Biochemist: The target is a bacterial DUF1801 domain-containing protein: METAAAFIDEKIRSLDDWRGVTLARMRQLIHEAEPEIVEEVKWRGTPVFSRGGIVCTGETYKSVIKLTLAKGAALPDPASLFNSSLEGNVRRAIDLHEGEKIDEAAVALNLAKKPKSR

The starting minibinder is: VKRYRRFSKARQARTIRRLWALAGGSEDALYDIYMDVLDKDPELAAQLGLEDMPFPEFLEVARQ

Computed backbone of the complex, before any changes:
């Protein structure tokens, strides 16, 4: 029996460098911000975090862990954490790099906020 | 010195839609192409701006 959670556990373990540690920490922050978040796996093993639609994705690249917030353009982002997808209509991303000090409280706030509705 | 100019938005969209056609309607196949371009084709990656375009956005453009 292979759950999305078990797949993501194995993906994190298999990365075997700073990216695995970073992705694991972001995953923890996501669950703390939204305890009812649902984990899915899409696109060749990409972690997807959903609640009635995609909330965010954790993408793994050679030198970057990218946390993409699906409706990030509608969030206030008071700590100016978004540093990628800045010209996107709806999405904003936080690119995380090796050795970077992460403002985890600011990440948690962005993850906990609801996008402005009409 | 290898600096590549970004395509216009219209050319980016046309190019990405062509890659979607090559993927045969498979999101996984499109993801493989996206990652191959990032890994193996720095000129095209820069021309499409893929470092600033997460895969969900790339897929959205492809399907338009």
């Amino acid at each position: 029996m292979e759950t999305a959670a078990a797949f993501i556990d194995e993906k994190i373990r298999s990365l075997d460098d700073w990216r695995g540690v970073t992705l694991a920490r972001m995953r923890q922050l996501i669950h703390e911000a939204e305890p009812e978040i649902v984990e899915e796996v899409k696109w060749r093993g990409t972690p997807v975090f959903s609640r009635g639609g995609i909330v965010c994705t954790g993408e793994t690249y050679k030198s970057v862990i990218k946390l993409t917030l699906a409706k990030g353009a509608a969030l206030p982002d008071p700590a100016s954490l978004f540093n990628s997808s800045l010209e996107g209509n709806v999405r904003r991303a936080i690119d995380l790099h090796e050795g970077e000090k992460i403002d985890e409280a600011a990440v948690a706030l962005n993850l906990a906020k609801k996008p402005k509705s009409r | 010195v290898k600096r590549y100019r970004r395509f216009s938005k219209a050319r980016q969209a046309r190019t990405i839609r062509r890659l979607w056609a090559l993927a045969g309607g498979s999101e996984d196949a499109l993801y493989d192409i996206y990652m191959d371009v990032l890994d193996k084709d720095p000129e095209l990656a820069a021309q499409l701006g893929l470092e600033d375009m997460p895969f969900p956005e790339f897929l959205e453009v492809a399907r338009q």

Structural biologist: All the structures and binding effects here are computed rather than measured, so experiments might show something different.

Biochemist: What does Y to H at position 31 of the binder do?

Structural biologist: It is predicted to weaken binding greatly. Y31, in helix 2, rests against the target's W43 and R44, while the mutant has no reliable placement. Histidine's smaller, more polar ring probably covers them less well.

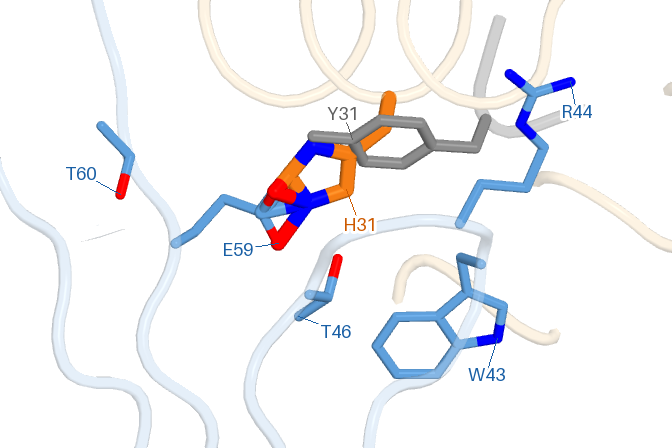
Y to H at position 31 near target W43 and R44, with the old side chain gray, the new one orange and target residues blue. Dashes in these pictures mark polar contacts in a single prediction; the description keeps to bonds found in a majority of the models.

Biochemist: And P to A at position 54?

Structural biologist: Computed binding goes down sharply. P54 lies in the loop before helix 4, touching target K66, T68 and S85. The alanine mutant's position is uncertain, but losing proline's ring may loosen that loop.

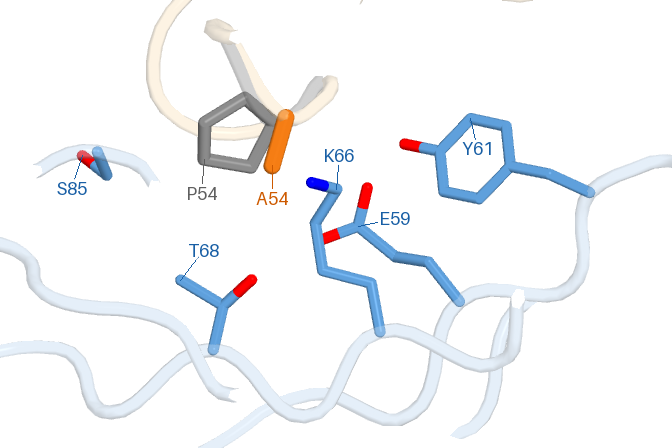
P to A at position 54, overlaid on the template's pose near target K66, T68 and S85.

Biochemist: What about F to H at position 55?

Structural biologist: The modelled interaction gets much weaker, with no trustworthy arrangement. F55, in helix 4, presses against target W43, and its backbone hydrogen-bonds to target E59. Histidine keeps those backbone atoms, so the missing hydrophobic ring is the likelier cause.

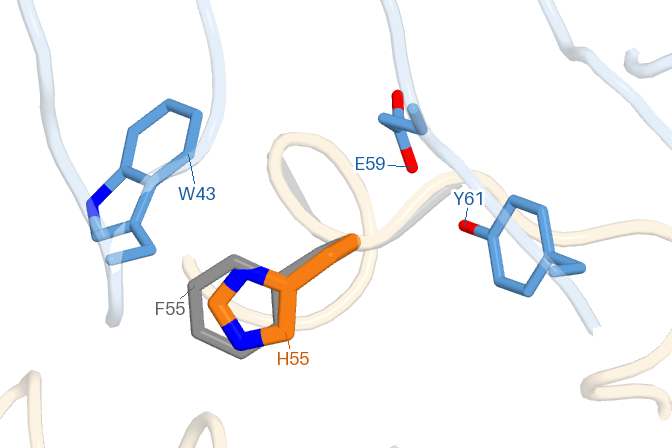
F to H at position 55, overlaid on the template's pose near target W43 and E59.

Biochemist: How does E to D at position 27 fare?

Structural biologist: It is predicted to be harmful. E27, in helix 2, hydrogen-bonds to target W43. Aspartate keeps the charge but may be too short to reach, though the mutant's docking is too doubtful to tell.

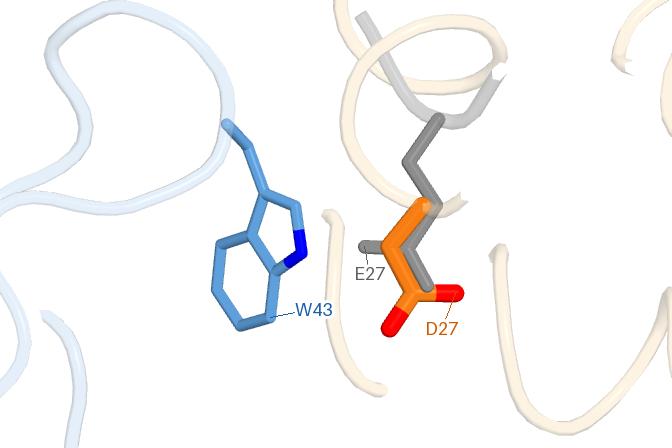
E to D at position 27 near target W43.

Biochemist: And P to L at position 54?

Structural biologist: That mutant is predicted to bind far more weakly, and it finds no convincing fit. Leucine offers more hydrophobic surface for target K66, T68 and S85, but apparently that cannot replace proline's shape.

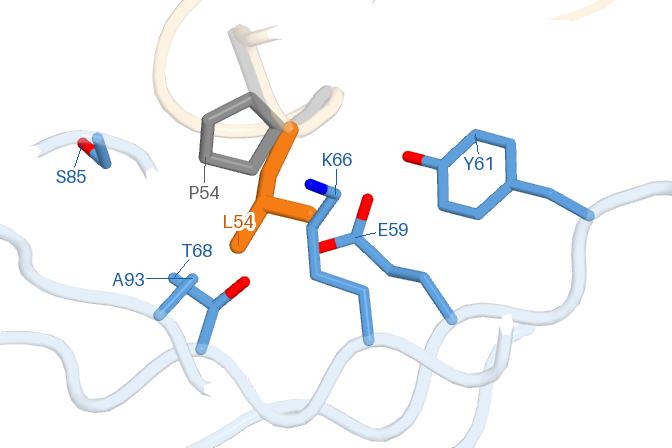
P to L at position 54, overlaid on the template's pose near target K66, T68 and S85.

Biochemist: What about P to S there?

Structural biologist: Computed binding drops steeply, leaving the contacts unresolved. Serine could hydrogen-bond to polar neighbours such as target T68, but it restrains the backbone much less than proline.

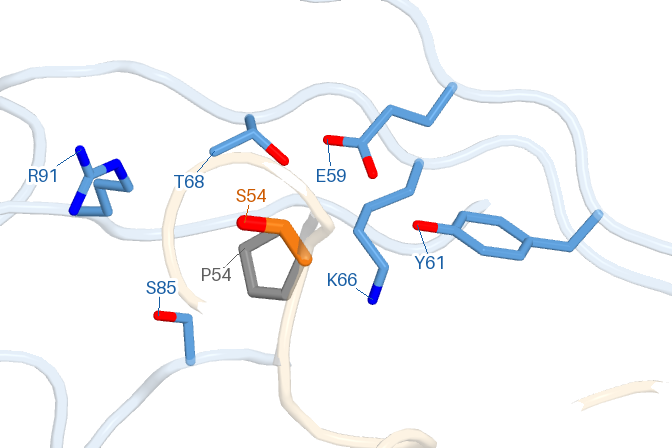
P to S at position 54, overlaid on the template's pose near target K66, T68 and S85.

Biochemist: What happens with P to I at position 56?

Structural biologist: The change is predicted to be very harmful. P56 nestles against target W43 and R91, whereas the mutant cannot be placed with confidence. Proline suits a helix's first turn, and branched isoleucine may disturb both the turn and the fit.

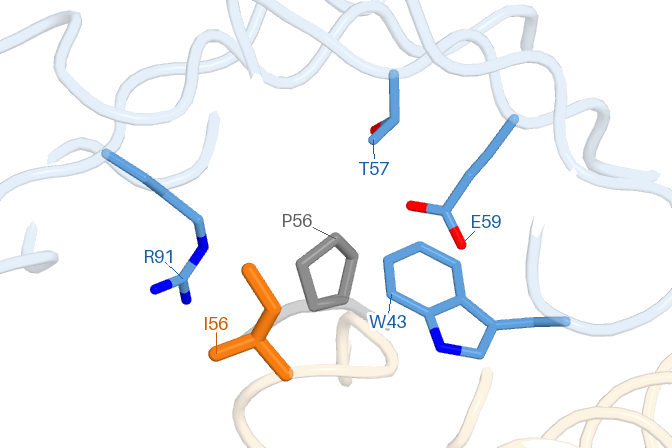
P to I at position 56 near target W43 and R91.

Biochemist: And P to G at position 54?

Structural biologist: The modelled interaction gets far weaker, without a dependable structure for the complex. Glycine has no side chain to offer target K66, T68 or S85, and probably makes the loop more flexible.

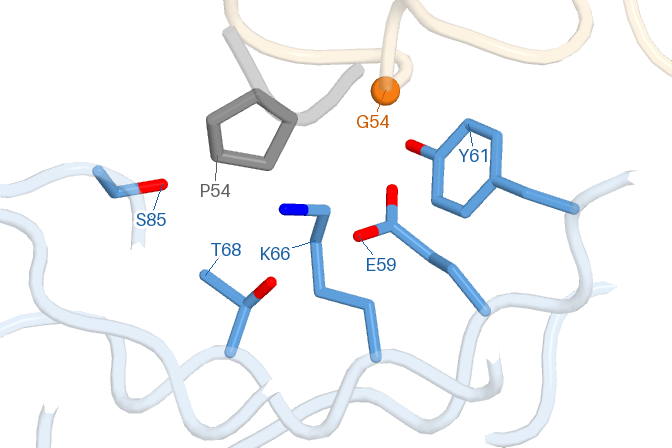
P to G at position 54, overlaid on the template's pose near target K66, T68 and S85.

Biochemist: What does L to Y at position 59 do?

Structural biologist: It is predicted to weaken binding severely. The binder's L59, in helix 4, leans on target W43. Tyrosine may be too bulky here, although the mutant's uncertain placement leaves that a guess.

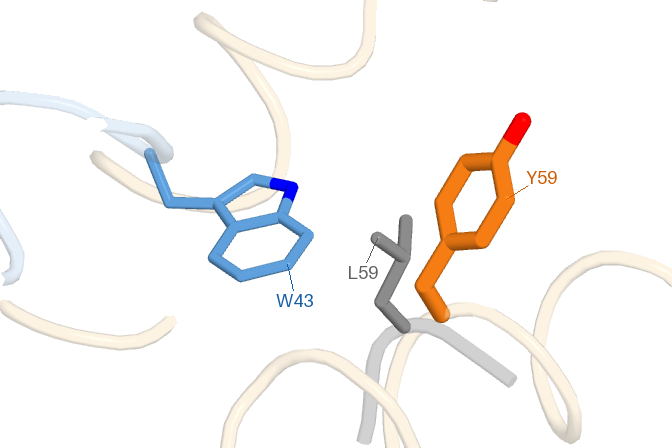
L to Y at position 59 near target W43.

Biochemist: How about D to N at position 39?

Structural biologist: Computed binding goes up. D39, in helix 2, forms a salt bridge with target K62, which neutral asparagine only grazes. Elsewhere, the binder's E51 backbone gains a hydrogen bond to target S84, and its D52 pairs backbone to backbone with target S85. Those gains may outweigh the lost bridge. This mutant becomes the template.

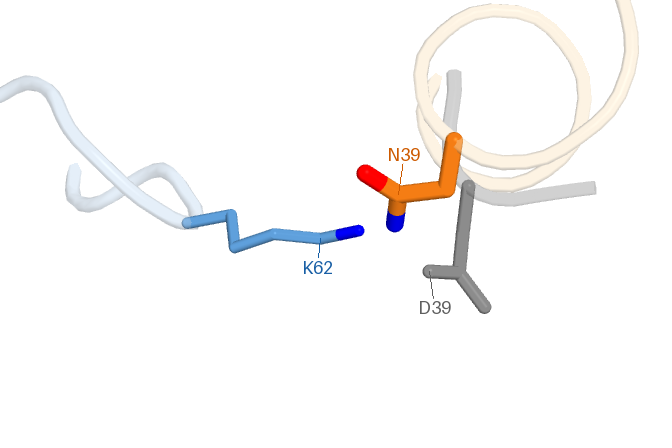
D to N at position 39 near target K62.

Biochemist: On that template, what does P to A at position 54 do?

Structural biologist: The modelled interaction gets weaker. Proline now touches target T68 and S85, and alanine keeps only T68. That suggests the ring supplies contact as well as stiffness.

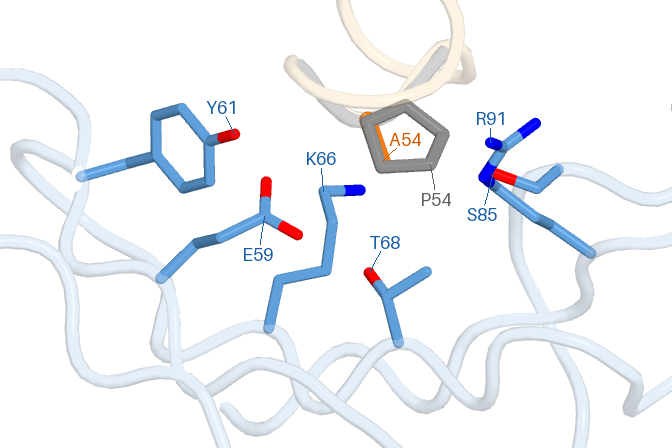
P to A at position 54 near target T68 and S85.

Biochemist: And Y to R at position 34?

Structural biologist: This mutant is predicted to bind more tightly. Both residues, from helix 2, hydrogen-bond to target Y61 and lie against it, so the contacts alone don't explain the gain. Arginine's positive charge may suit that aromatic ring. R34 joins N39 in the template.

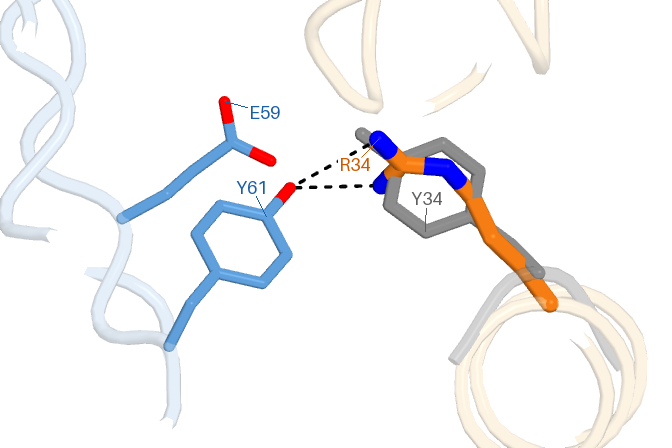
Y to R at position 34 near target E59 and Y61.

Biochemist: What about D to R at position 32?

Structural biologist: Computed binding goes down. D32, in helix 2, sits against target R44 and forms a salt bridge with it. Arginine puts a like charge there instead, which probably repels, and the binder's D28 also loses its hydrogen bond to the R44 backbone.

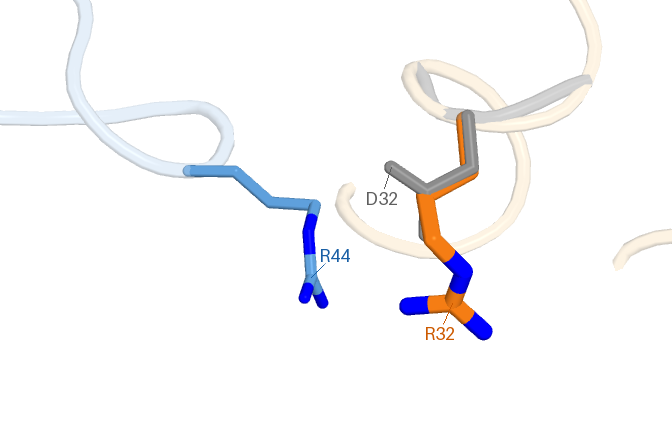
D to R at position 32 near target R44.

Biochemist: How does N to E at position 39 fare?

Structural biologist: It is predicted to be highly harmful, and the mutant has no credible docking. N39 only brushes target K62, and glutamate could in principle pair with it. Yet both acidic residues do worse than asparagine, hinting that negative charge is unwelcome here.

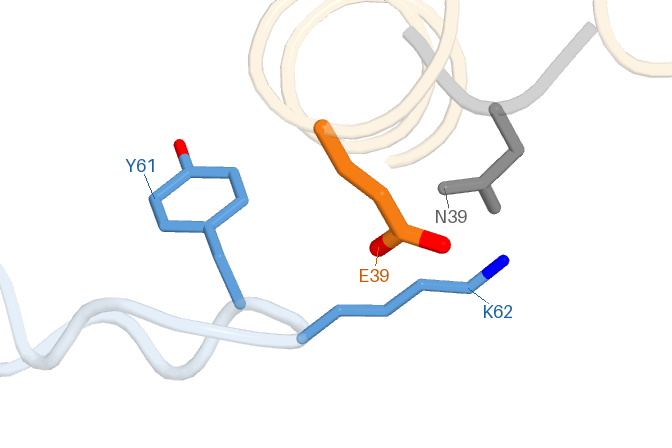
N to E at position 39, overlaid on the template's pose near target Y61 and K62.

Biochemist: And P to R at position 54?

Structural biologist: The modelled interaction gets much weaker. Proline's fit against target T68 and S85 gives way to an uncertain arrangement. Like the other replacements, arginine lacks the ring, and its charge may also repel target K66.

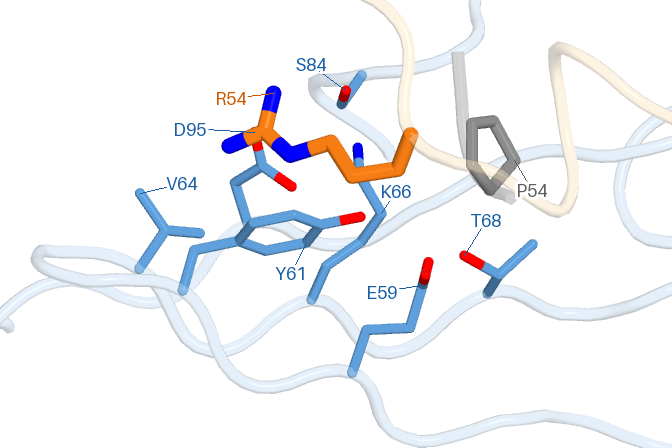
P to R at position 54 near target K66, T68 and D95.

Biochemist: What does E to I at position 57 do?

Structural biologist: Computed binding falls a long way. E57, in helix 4, hydrogen-bonds to target S85 and lies along target R91. Isoleucine still touches R91, and the binder's P54 gains contact with target K66, but the hydrogen bond is gone. Losing it, along with the negative charge near R91, is the likely cost.

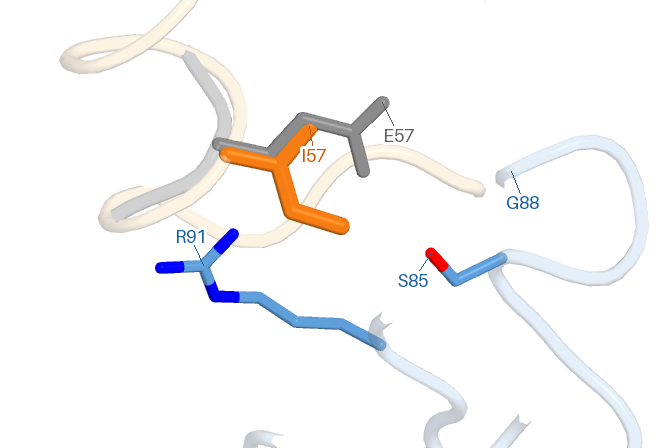
E to I at position 57 near target S85 and R91.

Biochemist: And L to I at position 38?

Structural biologist: It is predicted to be harmless, with no clear gain. Both side chains rest on target Y61 from helix 2, so this contact seems to tolerate different branching. The template keeps leucine.

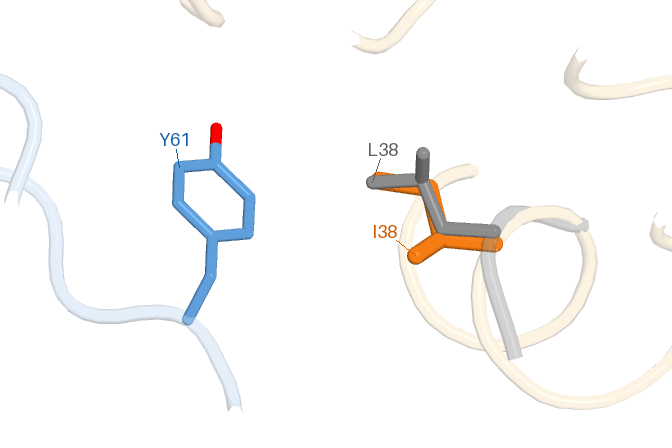
L to I at position 38 near target Y61.

Biochemist: Which design comes out best overall?

Structural biologist: The one with D to N at position 39 and Y to R at position 34. It has a confidently modelled interface and is predicted to bind far more tightly than the start.

Its sequence is: VKRYRRFSKARQARTIRRLWALAGGSEDALYDIRMDVLNKDPELAAQLGLEDMPFPEFLEVARQ

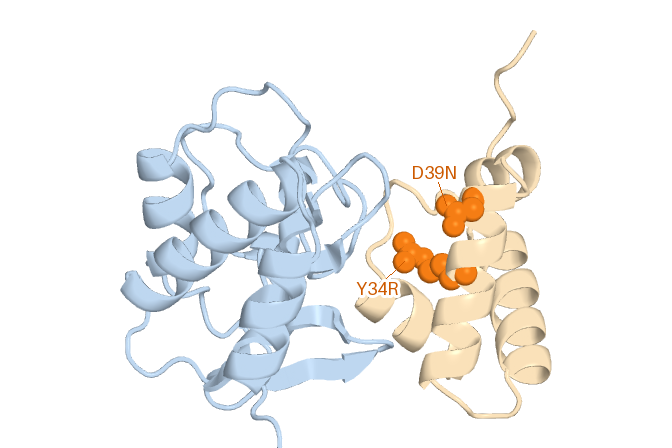
The final complex, with the target pale blue, the binder pale orange and the side chains that differ from the start as orange spheres.

Biochemist: So what does this target want from a binder?

Structural biologist: The predictions favor surrounding target W43 with the binder's Y31, F55, P56 and L59, plus glutamate at 27 for a hydrogen bond. Target Y61 takes arginine at 34, methionine at 35 and leucine or isoleucine at 38. The binder's acidic D28 and D32 meet target R44, while its E57 and E60 meet target R91, though positions 28, 35 and 60 are untested. The binder's loop does best with proline at 54, and its backbone at 51 and 52 hydrogen-bonds to target K66, S84 and S85.

The predictions argue against replacing either proline, using histidine at 31 or 55, shortening 27 or enlarging 59. They also disfavor positive charge at 32, a hydrophobic residue at 57 and an acid at 39, where neutral asparagine does better despite giving up a salt bridge.